Engineer: The target is a toxin-activating lysine-acyltransferase from Chitinibacteraceae: MLQIKFEPDSFEEGISRQVGFAAKIMSENKKYMQFQFAAIPQWIRMPVLHEQCKFFFDGGGDPVGFVTWAMVSEKTLATILRDKDYILHASEWNDGEIIWIMDLCVNRNHFKPVFQYLKTFDFGGRDIYSAKRKIDGSFIRMKKWR

The starting minibinder is: MAEAKVYIEDDGDDRDLVVELPGGLILEFDLPDDRDSAENLREAAATIRLFLRRGDYADYDVEVDGDELRVRARLRDR

Folding the sequences together gives this model.
């Protein structure tokens, strides 16, 4: 007996829709379009599952940017600082209270408004860090937001 | 110990405190206009001490005196 379900908007559909928005935004960004597709489960789906992401839309409803973050312990932060190639384990995406901005991918015309919004967004009084890397992938410049 | 370079970057929209540590690590701190300058520096100093303590530095000194931040550090071993 075959059952064909009419699938309403489910939790997994909500996750998949958000991953789809991120993929579209990444495909329109010259840096991010070069990423291997295999990066999506590790770098996009994980923060989406934890609701540690935001998506930005223009006036017509088109997705134009996203930001993802991890919530890390001091131990995990120290590991990130020591190893420029470190990849967070699944349990490290949410093992503390420090906000580590993972990806901020925004279409060029919307970068300033999105960044200004994020500077005022309430992350619950938590410390917020991001990093800019050299071409060779090493950390060279870290920013503490608040 | 070597003196870190400390300065403010201001591009009209944003003001950032920048600290260039010995060893090539650069730390950036937002300087919101709605907060006291001395409080901004004390928070930056606390964070700088955290990174120096956890980093590859054998010795360091971080002081806030009024509206001036001074940072000195020595790398442990290269």
């Amino acid at each position: 007996m075959l059952q064909i379900k009419f699938e309403p908007d489910s939790f997994e559909e909500g996750i998949s829709r958000q991953v789809g928005f991120a993929a579209k935004i990444m495909s329109e960004n010259k840096k991010y379009m070069q990423f291997q597709f295999a990066a999506i489960p590790q770098w996009i789906r994980m923060p989406v599952l934890h609701e540690q992401c935001k998506f930005f839309f223009d006036g017509g409803g088109d997705p134009v940017g996203f930001v993802t973050w991890a919530m890390v312990s001091e131990k995990t932060l120290a590991t990130i600082l020591r190893d420029k190639d470190y990849i967070l384990h699944a349990s490290e995406w949410n093992d503390g209270e420090i906000i580590w901005i993972m990806d901020l991918c925004v279409n060029r015309n919307h970068f300033k408004p999105v960044f200004q919004y994020l500077k005022t967004f309430d992350f619950g009084g938590r410390d917020i860090y991001s990093a800019k890397r050299k071409i060779d992938g090493s950390f060279i410049r870290m920013k503490k937001w608040r | 110990m070597a003196e870190a370079k400390v300065y403010i970057e201001d591009d009209g929209d944003d003001r950032d405190l920048v600290v260039e540590l010995p060893g090539g690590l650069i730390l950036e701190f937002d300087l919101p206009d709605d907060r006291d300058s001395a409080e901004n520096l004390r928070e930056a100093a606390a964070t700088i001490r955290l990174f120096l303590r956890r980093g590859d530095y054998a010795d360091y000194d971080v002081e806030v005196d009024g509206d001036e931040l001074r940072v000195r550090a020595r790398l442990r071993d290269r």

Analyst: All structures and binding outcomes here come from computed models of the complex, not from measurements.

Engineer: The first step swaps the binder's E to S at position 28 and P to N at position 32. E28 packs against target R141 and K143 and forms a salt bridge with R141, while P32 grazes target R146. What happens?

Analyst: Predicted binding is about the same, so the starting design remains the template. S28 keeps the backbone hydrogen bonds to target M142 and K144, which may matter more than the lost salt bridge.

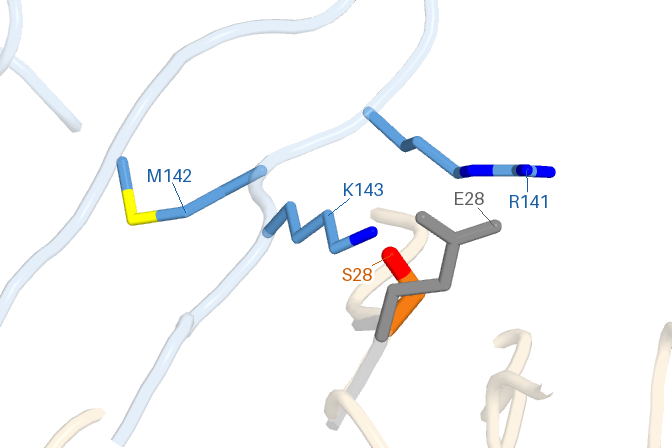
E to S at position 28 beside target R141, M142 and K143, with the old side chain gray, the new one orange and target residues blue. Dashes in these pictures mark polar contacts in a single prediction; the description keeps to bonds found in a majority of the models.

Engineer: Next come F to W at position 29 and E to K at position 43. F29 rests on target K144, and E43 has no lasting target contact.

Analyst: That is a large predicted loss, and the template stays. No reliable bound arrangement emerges, so contacts cannot explain it.

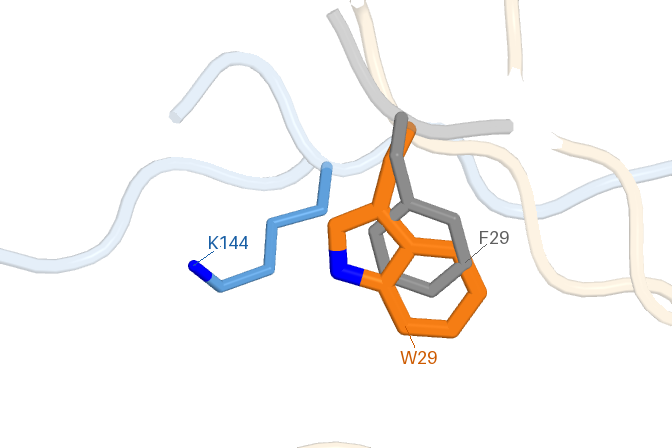
F to W at position 29, with target K144.

Engineer: What about F to L at position 51 and R to Y at position 54, in the binder's helix? F51 touches target L81, Y129 and M142. R54 touches target A78 and forms a salt bridge with E74.

Analyst: The design is predicted to bind far better and becomes the template. L51 sits against target L81 and Y129. Y54 meets target E74, A78 and L81, with a hydrogen bond to E74 and a backbone hydrogen bond to R82. The pair probably fits this largely nonpolar patch better, though neither swap can be credited alone.

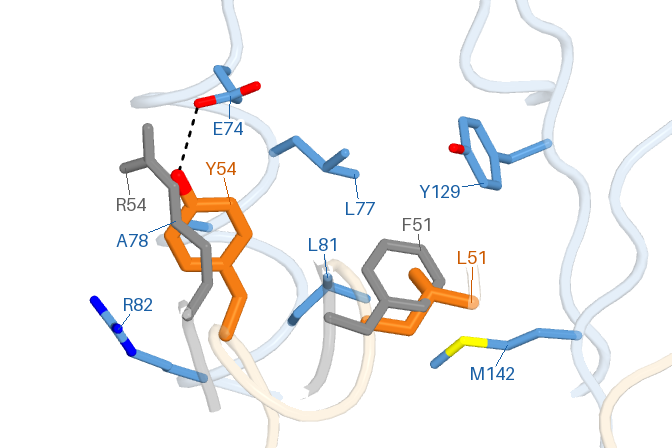
F to L at position 51 and R to Y at position 54, with target E74, A78, L81, R82 and Y129.

Engineer: In the binder's third strand, take L to H at position 27 and E to R at position 28. L27 touches target M142, and E28 now has salt bridges to target R141 and K143.

Analyst: These are predicted to impair binding severely and are dropped. The binder shifts, H27 meets target L81, and R28 lacks those bridges and the backbone bond to target K144. Charge repulsion and a polar ring replacing leucine may both contribute.

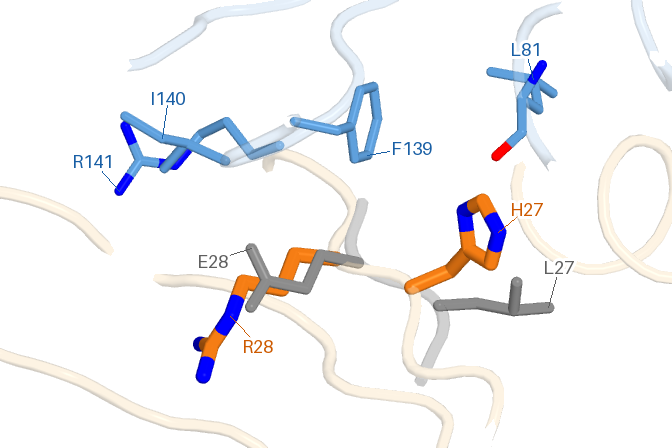
L to H at position 27 and E to R at position 28 near target L81, F139, I140 and R141, with the old binder overlaid on the new pose.

Engineer: And D to L at position 13 with L to M at position 50? D13, in a loop, forms a salt bridge with target K112, and L50 touches target E74.

Analyst: A predicted gain, and both enter the template. L13 lies against target F111 and K112, while M50 only brushes target L77 and Y129. Binder D14 adds contact with target F115 and a salt bridge to K143. Nonpolar packing plausibly seats the loop better.

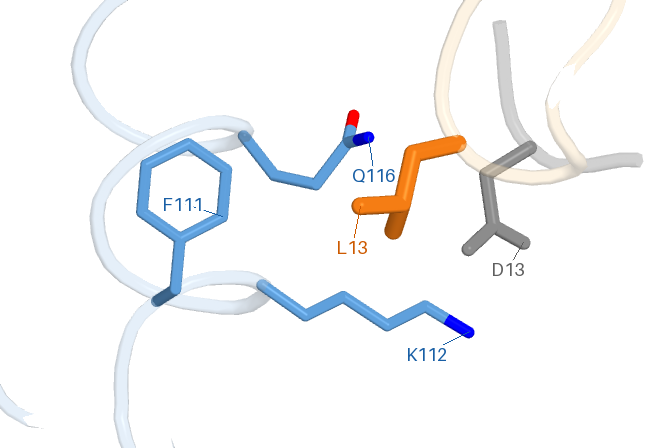
D to L at position 13 near target F111, K112 and Q116, with the old binder overlaid on the new pose.

Engineer: The next step has V to L at position 18 and F to L at position 29. V18 skims target R141, and F29 leans on target K144.

Analyst: It is predicted to bind worse, so neither is kept. L18 still only skims target R141, and L29 hardly reaches K144. Leucine may cover the lysine's hydrocarbon stem less well than phenylalanine does.

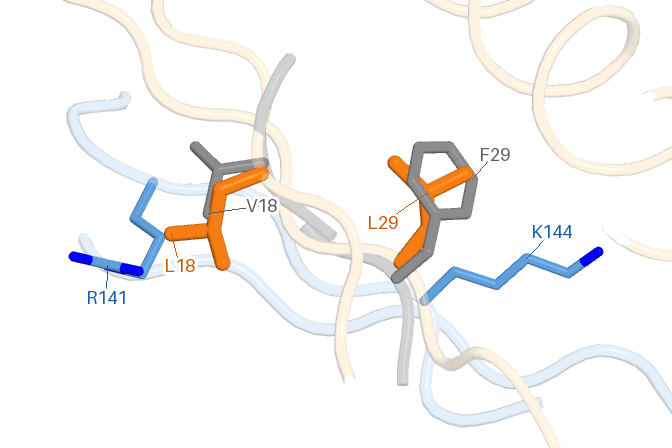
V to L at position 18 and F to L at position 29, with target R141 and K144.

Engineer: How about P to L at position 32 and Y to F at position 54? P32 now touches target R146. Y54 contacts target E74, L77, A78 and L81, hydrogen bonding to E74.

Analyst: Predicted binding holds level, and the template stands. L32 has no steady contact. F54 keeps the packing and the backbone bond to target R82, suggesting that the tyrosine hydroxyl is dispensable.

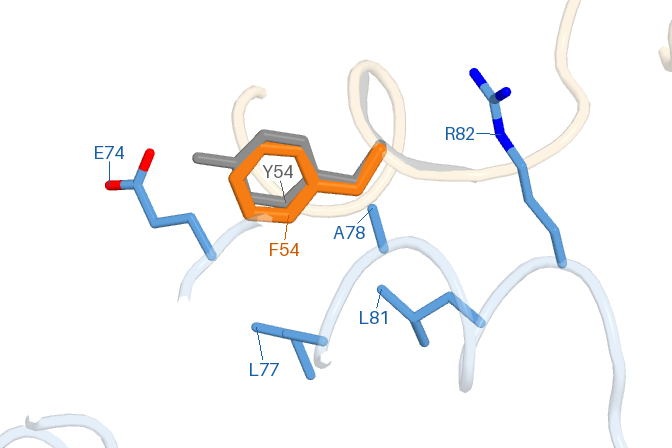
Y to F at position 54, with target E74, L77, A78, L81 and R82.

Engineer: Now F to W at position 29 with R to M at position 35. F29 lies on target K144, and R35 grazes target R146.

Analyst: The pair is predicted to bind far worse and is discarded. W29 still touches target K144 and M35 has no steady partner, so the contacts explain little. Both steps with W29 fare badly, hinting that it is too bulky, though it never appears alone.

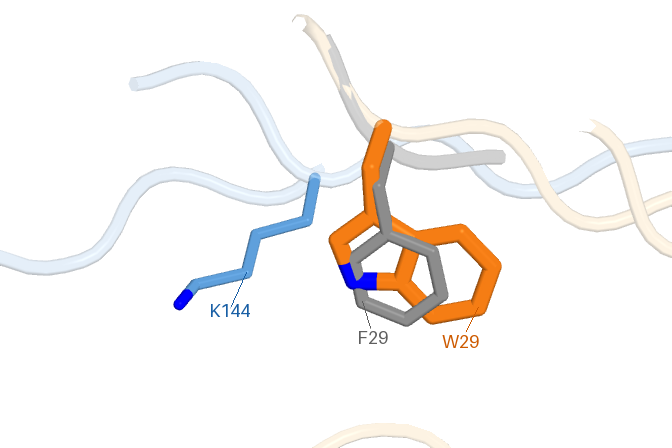
F to W at position 29, beside target K144.

Engineer: What of D to R at position 14 and D to T at position 16? Both aspartates form salt bridges with target K143, and D14 also pairs with target K119 and touches F115.

Analyst: A predicted loss, so the aspartates stay. Neither new residue holds a target contact, and binder L13 loses its packing too. These target lysines appear to favor acidic partners.

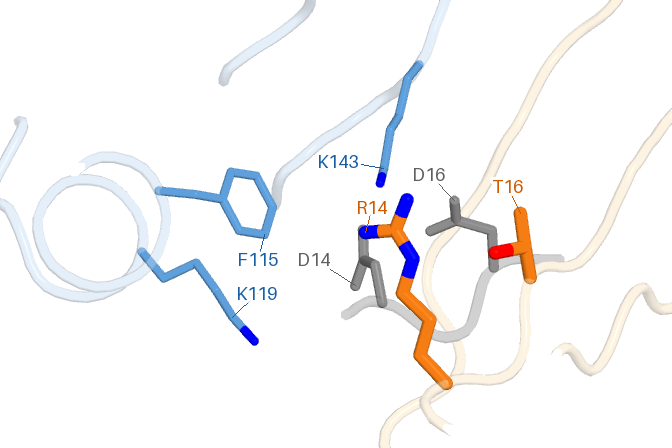
D to R at position 14 and D to T at position 16, with target F115, K119 and K143.

Engineer: Consider G to I at position 24 and Y to M at position 54. G24 just reaches target I140, and Y54 covers target E74, L77, A78 and L81.

Analyst: There is little predicted difference, and the template is unchanged. I24 packs against target I140 while binder L25 loses that contact, perhaps an even trade. M54 covers the same residues as tyrosine, so a ring seems unnecessary.

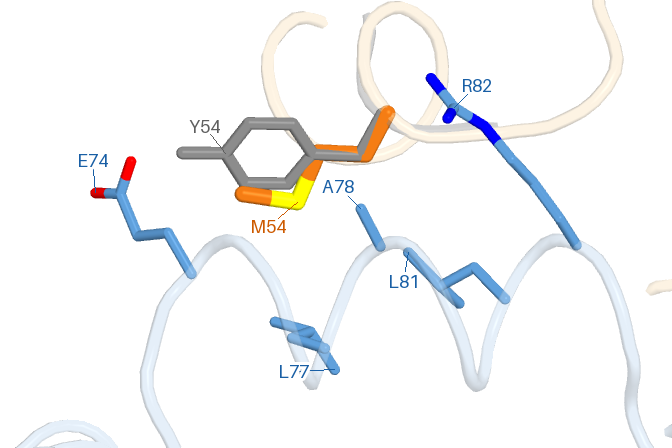
Y to M at position 54, with target E74, L77, A78, L81 and R82.

Engineer: Then L to V at position 25 and D to K at position 30? L25 touches target K84, F139 and I140. D30 has a salt bridge to target K119, a backbone bond to K144 and contact with W145.

Analyst: The predicted loss is large, and both are dropped. V25 touches target L81 instead, and K30 keeps the other contacts but loses the bridge. A shorter side chain at 25 or a positive charge near target K119 could be responsible.

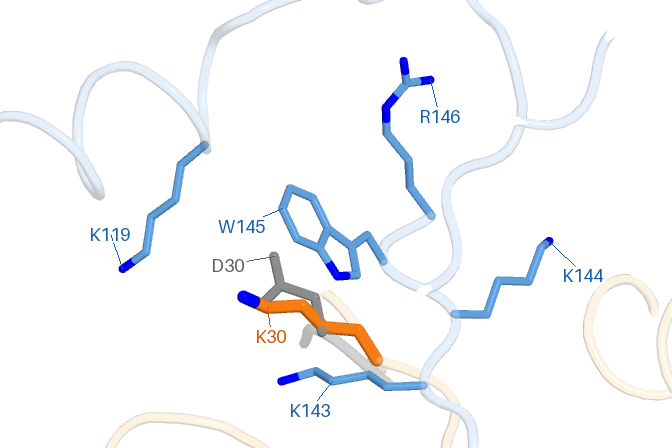
D to K at position 30, with target K119, K143, K144, W145 and R146.

Engineer: Next are L to I at position 25 and E to F at position 28. L25 meets target K84, F139 and I140, while E28 lies along target R141 and K143, pairing with R141's charge.

Analyst: They are predicted to impair binding and are not kept. I25 touches target L81 and I140. F28 spreads over target K132, R141, M142 and K143 without a salt bridge, and binder L51 loses target Y129. Wider contact at 28 apparently fails to offset the losses.

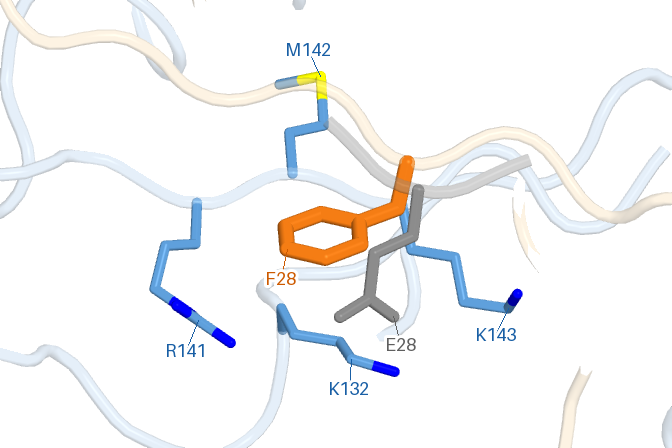
E to F at position 28, with target K132, R141, M142 and K143.

Engineer: What about L to Q at position 13 and P to A at position 32? L13 rests on target F111 and K112, and P32 on target R146.

Analyst: This design is predicted to bind worse, leaving the template in place. Neither replacement keeps a steady contact. Since replacing P32 is tolerated in earlier steps, losing the leucine's nonpolar packing is the likelier cause.

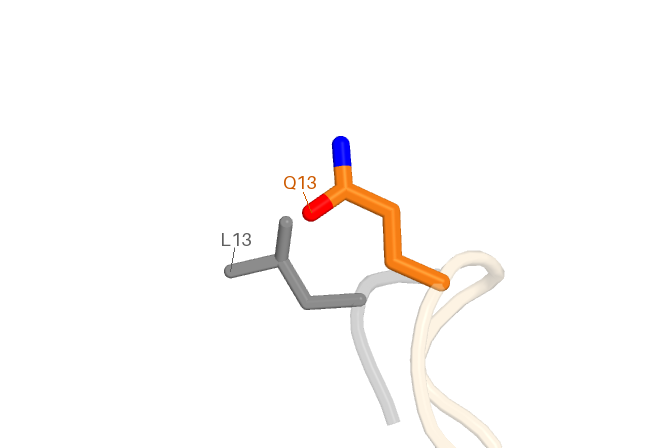
L to Q at position 13, with the old binder overlaid on the new pose and no target residue near enough to draw.

Engineer: Take I to V at position 26 and L to A at position 27. I26 touches target R141 and makes backbone bonds to I140 and M142. L27 sits against target M142.

Analyst: The result is a predicted loss, and neither carries forward. V26 loses the bond to target I140, and A27 scarcely reaches M142. Smaller side chains probably support the strand pairing less well.

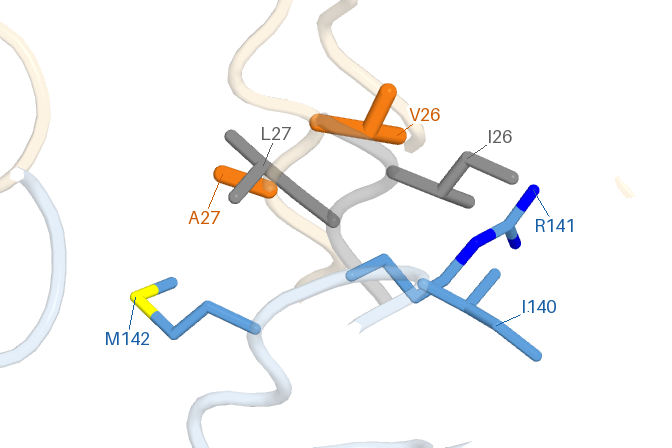
I to V at position 26 and L to A at position 27, with target I140, R141 and M142.

Engineer: And D to A at position 30 with Y to M at position 54? D30 contacts target K119, K144 and W145. Y54 lies along the target helix and hydrogen bonds to its E74.

Analyst: Together they are predicted to improve binding, giving a new template. Both keep their packing and backbone bonds, while the salt bridge to target K119 and hydrogen bond to E74 disappear. The contacts don't explain the gain. M54's earlier neutral showing points toward A30, but that step includes another swap too.

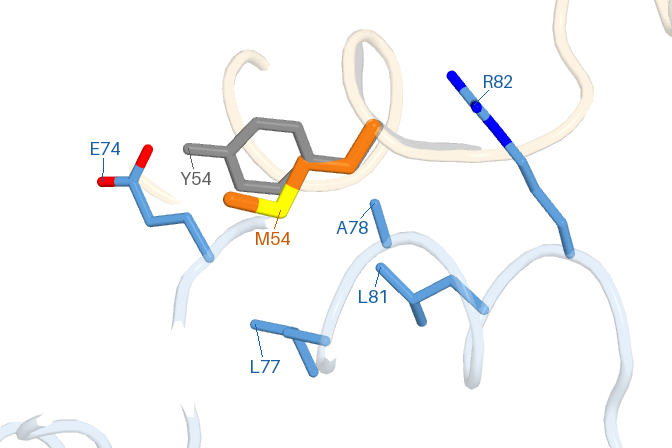
Y to M at position 54, beside target E74, L77, A78, L81 and R82.

Engineer: Now D to E at position 16 and I to D at position 26. D16 pairs with target K143, and I26 runs alongside target I140, R141 and M142.

Analyst: Binding is predicted to be worse, so the template holds. E16 bridges target K132 and K143, but D26 loses the backbone bond to target I140, and binder L25 loses packing. Aspartate's poor fit in strands may outweigh its attraction to this basic surface.

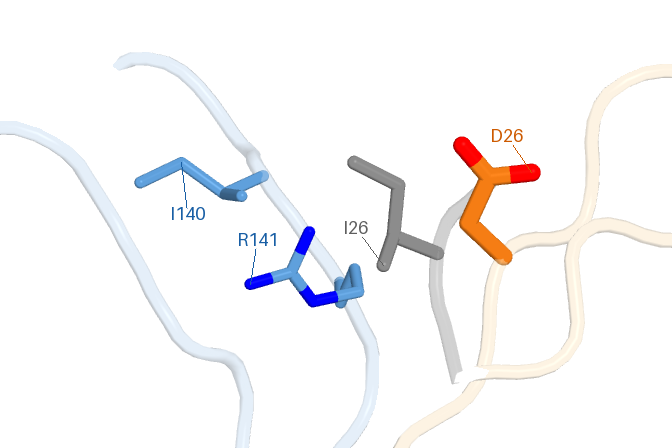
I to D at position 26, with target I140 and R141.

Engineer: How do F to M at position 29 and A to G at position 30 fare? F29 touches target K144, and A30 bonds to that residue's backbone and touches target W145.

Analyst: They are about neutral in the prediction and are not adopted. G30 keeps the backbone bond but loses target W145. M29 still packs against target K144, so a flexible nonpolar chain can apparently stand in for the ring.

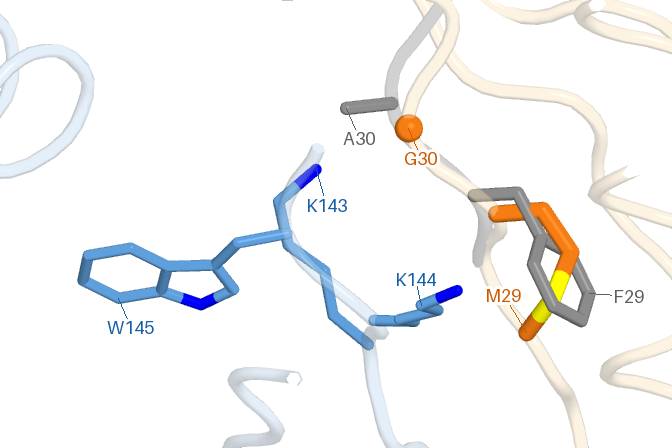
F to M at position 29 and A to G at position 30, with target K143, K144 and W145.

Engineer: What about L to V at position 25 and I to M at position 26? L25 touches target K84 and I140, and I26 contacts target I140, R141 and M142.

Analyst: A large predicted loss, and both are set aside. M26 preserves the old contacts, but V25 only brushes target F139 and I140. Both steps with V25 do very poorly, suggesting that leucine's reach matters, though neither isolates it.

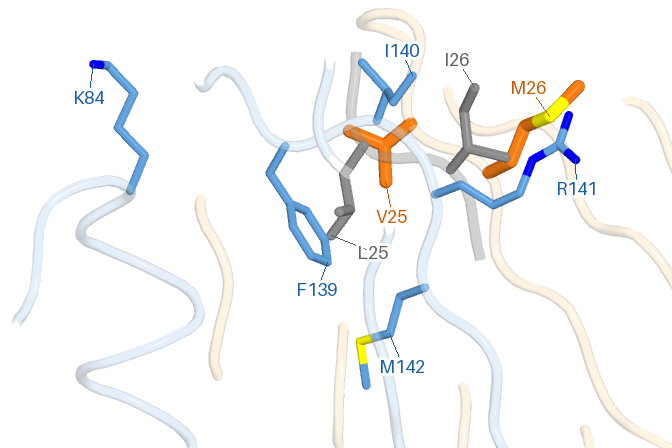
L to V at position 25 and I to M at position 26, with target K84, F139, I140, R141 and M142.

Engineer: Which design comes out best?

Analyst: The one carrying L13, A30, M50, L51 and M54, predicted to bind far better than the start, with a confidently modelled interface: MAEAKVYIEDDGLDRDLVVELPGGLILEFALPDDRDSAENLREAAATIRMLLRMGDYADYDVEVDGDELRVRARLRDR

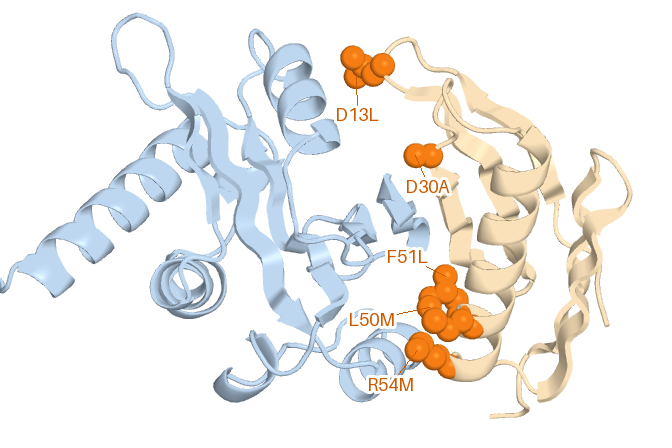
The whole final complex, with the target pale blue, the binder pale orange and side chains that differ from the start as orange spheres.

Engineer: So what does this target want from a binder?

Analyst: The predictions favor a binder strand whose backbone at positions 26, 28 and 30 pairs with target I140, M142 and K144, supported by nonpolar L25, I26, L27 and F29, with a small alanine at 30. They favor acidic binder D14 and D16 facing target K119 and K143, and leucine at 13 against target F111 and K112. On the binder's helix, they favor L51 against target L81 and Y129, and a large uncharged side chain at 54, whether methionine, tyrosine or phenylalanine.

The swaps come in pairs, so single effects are inferred. Still, the predictions argue against positive charge at binder positions 14, 28 or 30, tryptophan at 29, polar residues at 13, and shorter side chains at 25 through 27.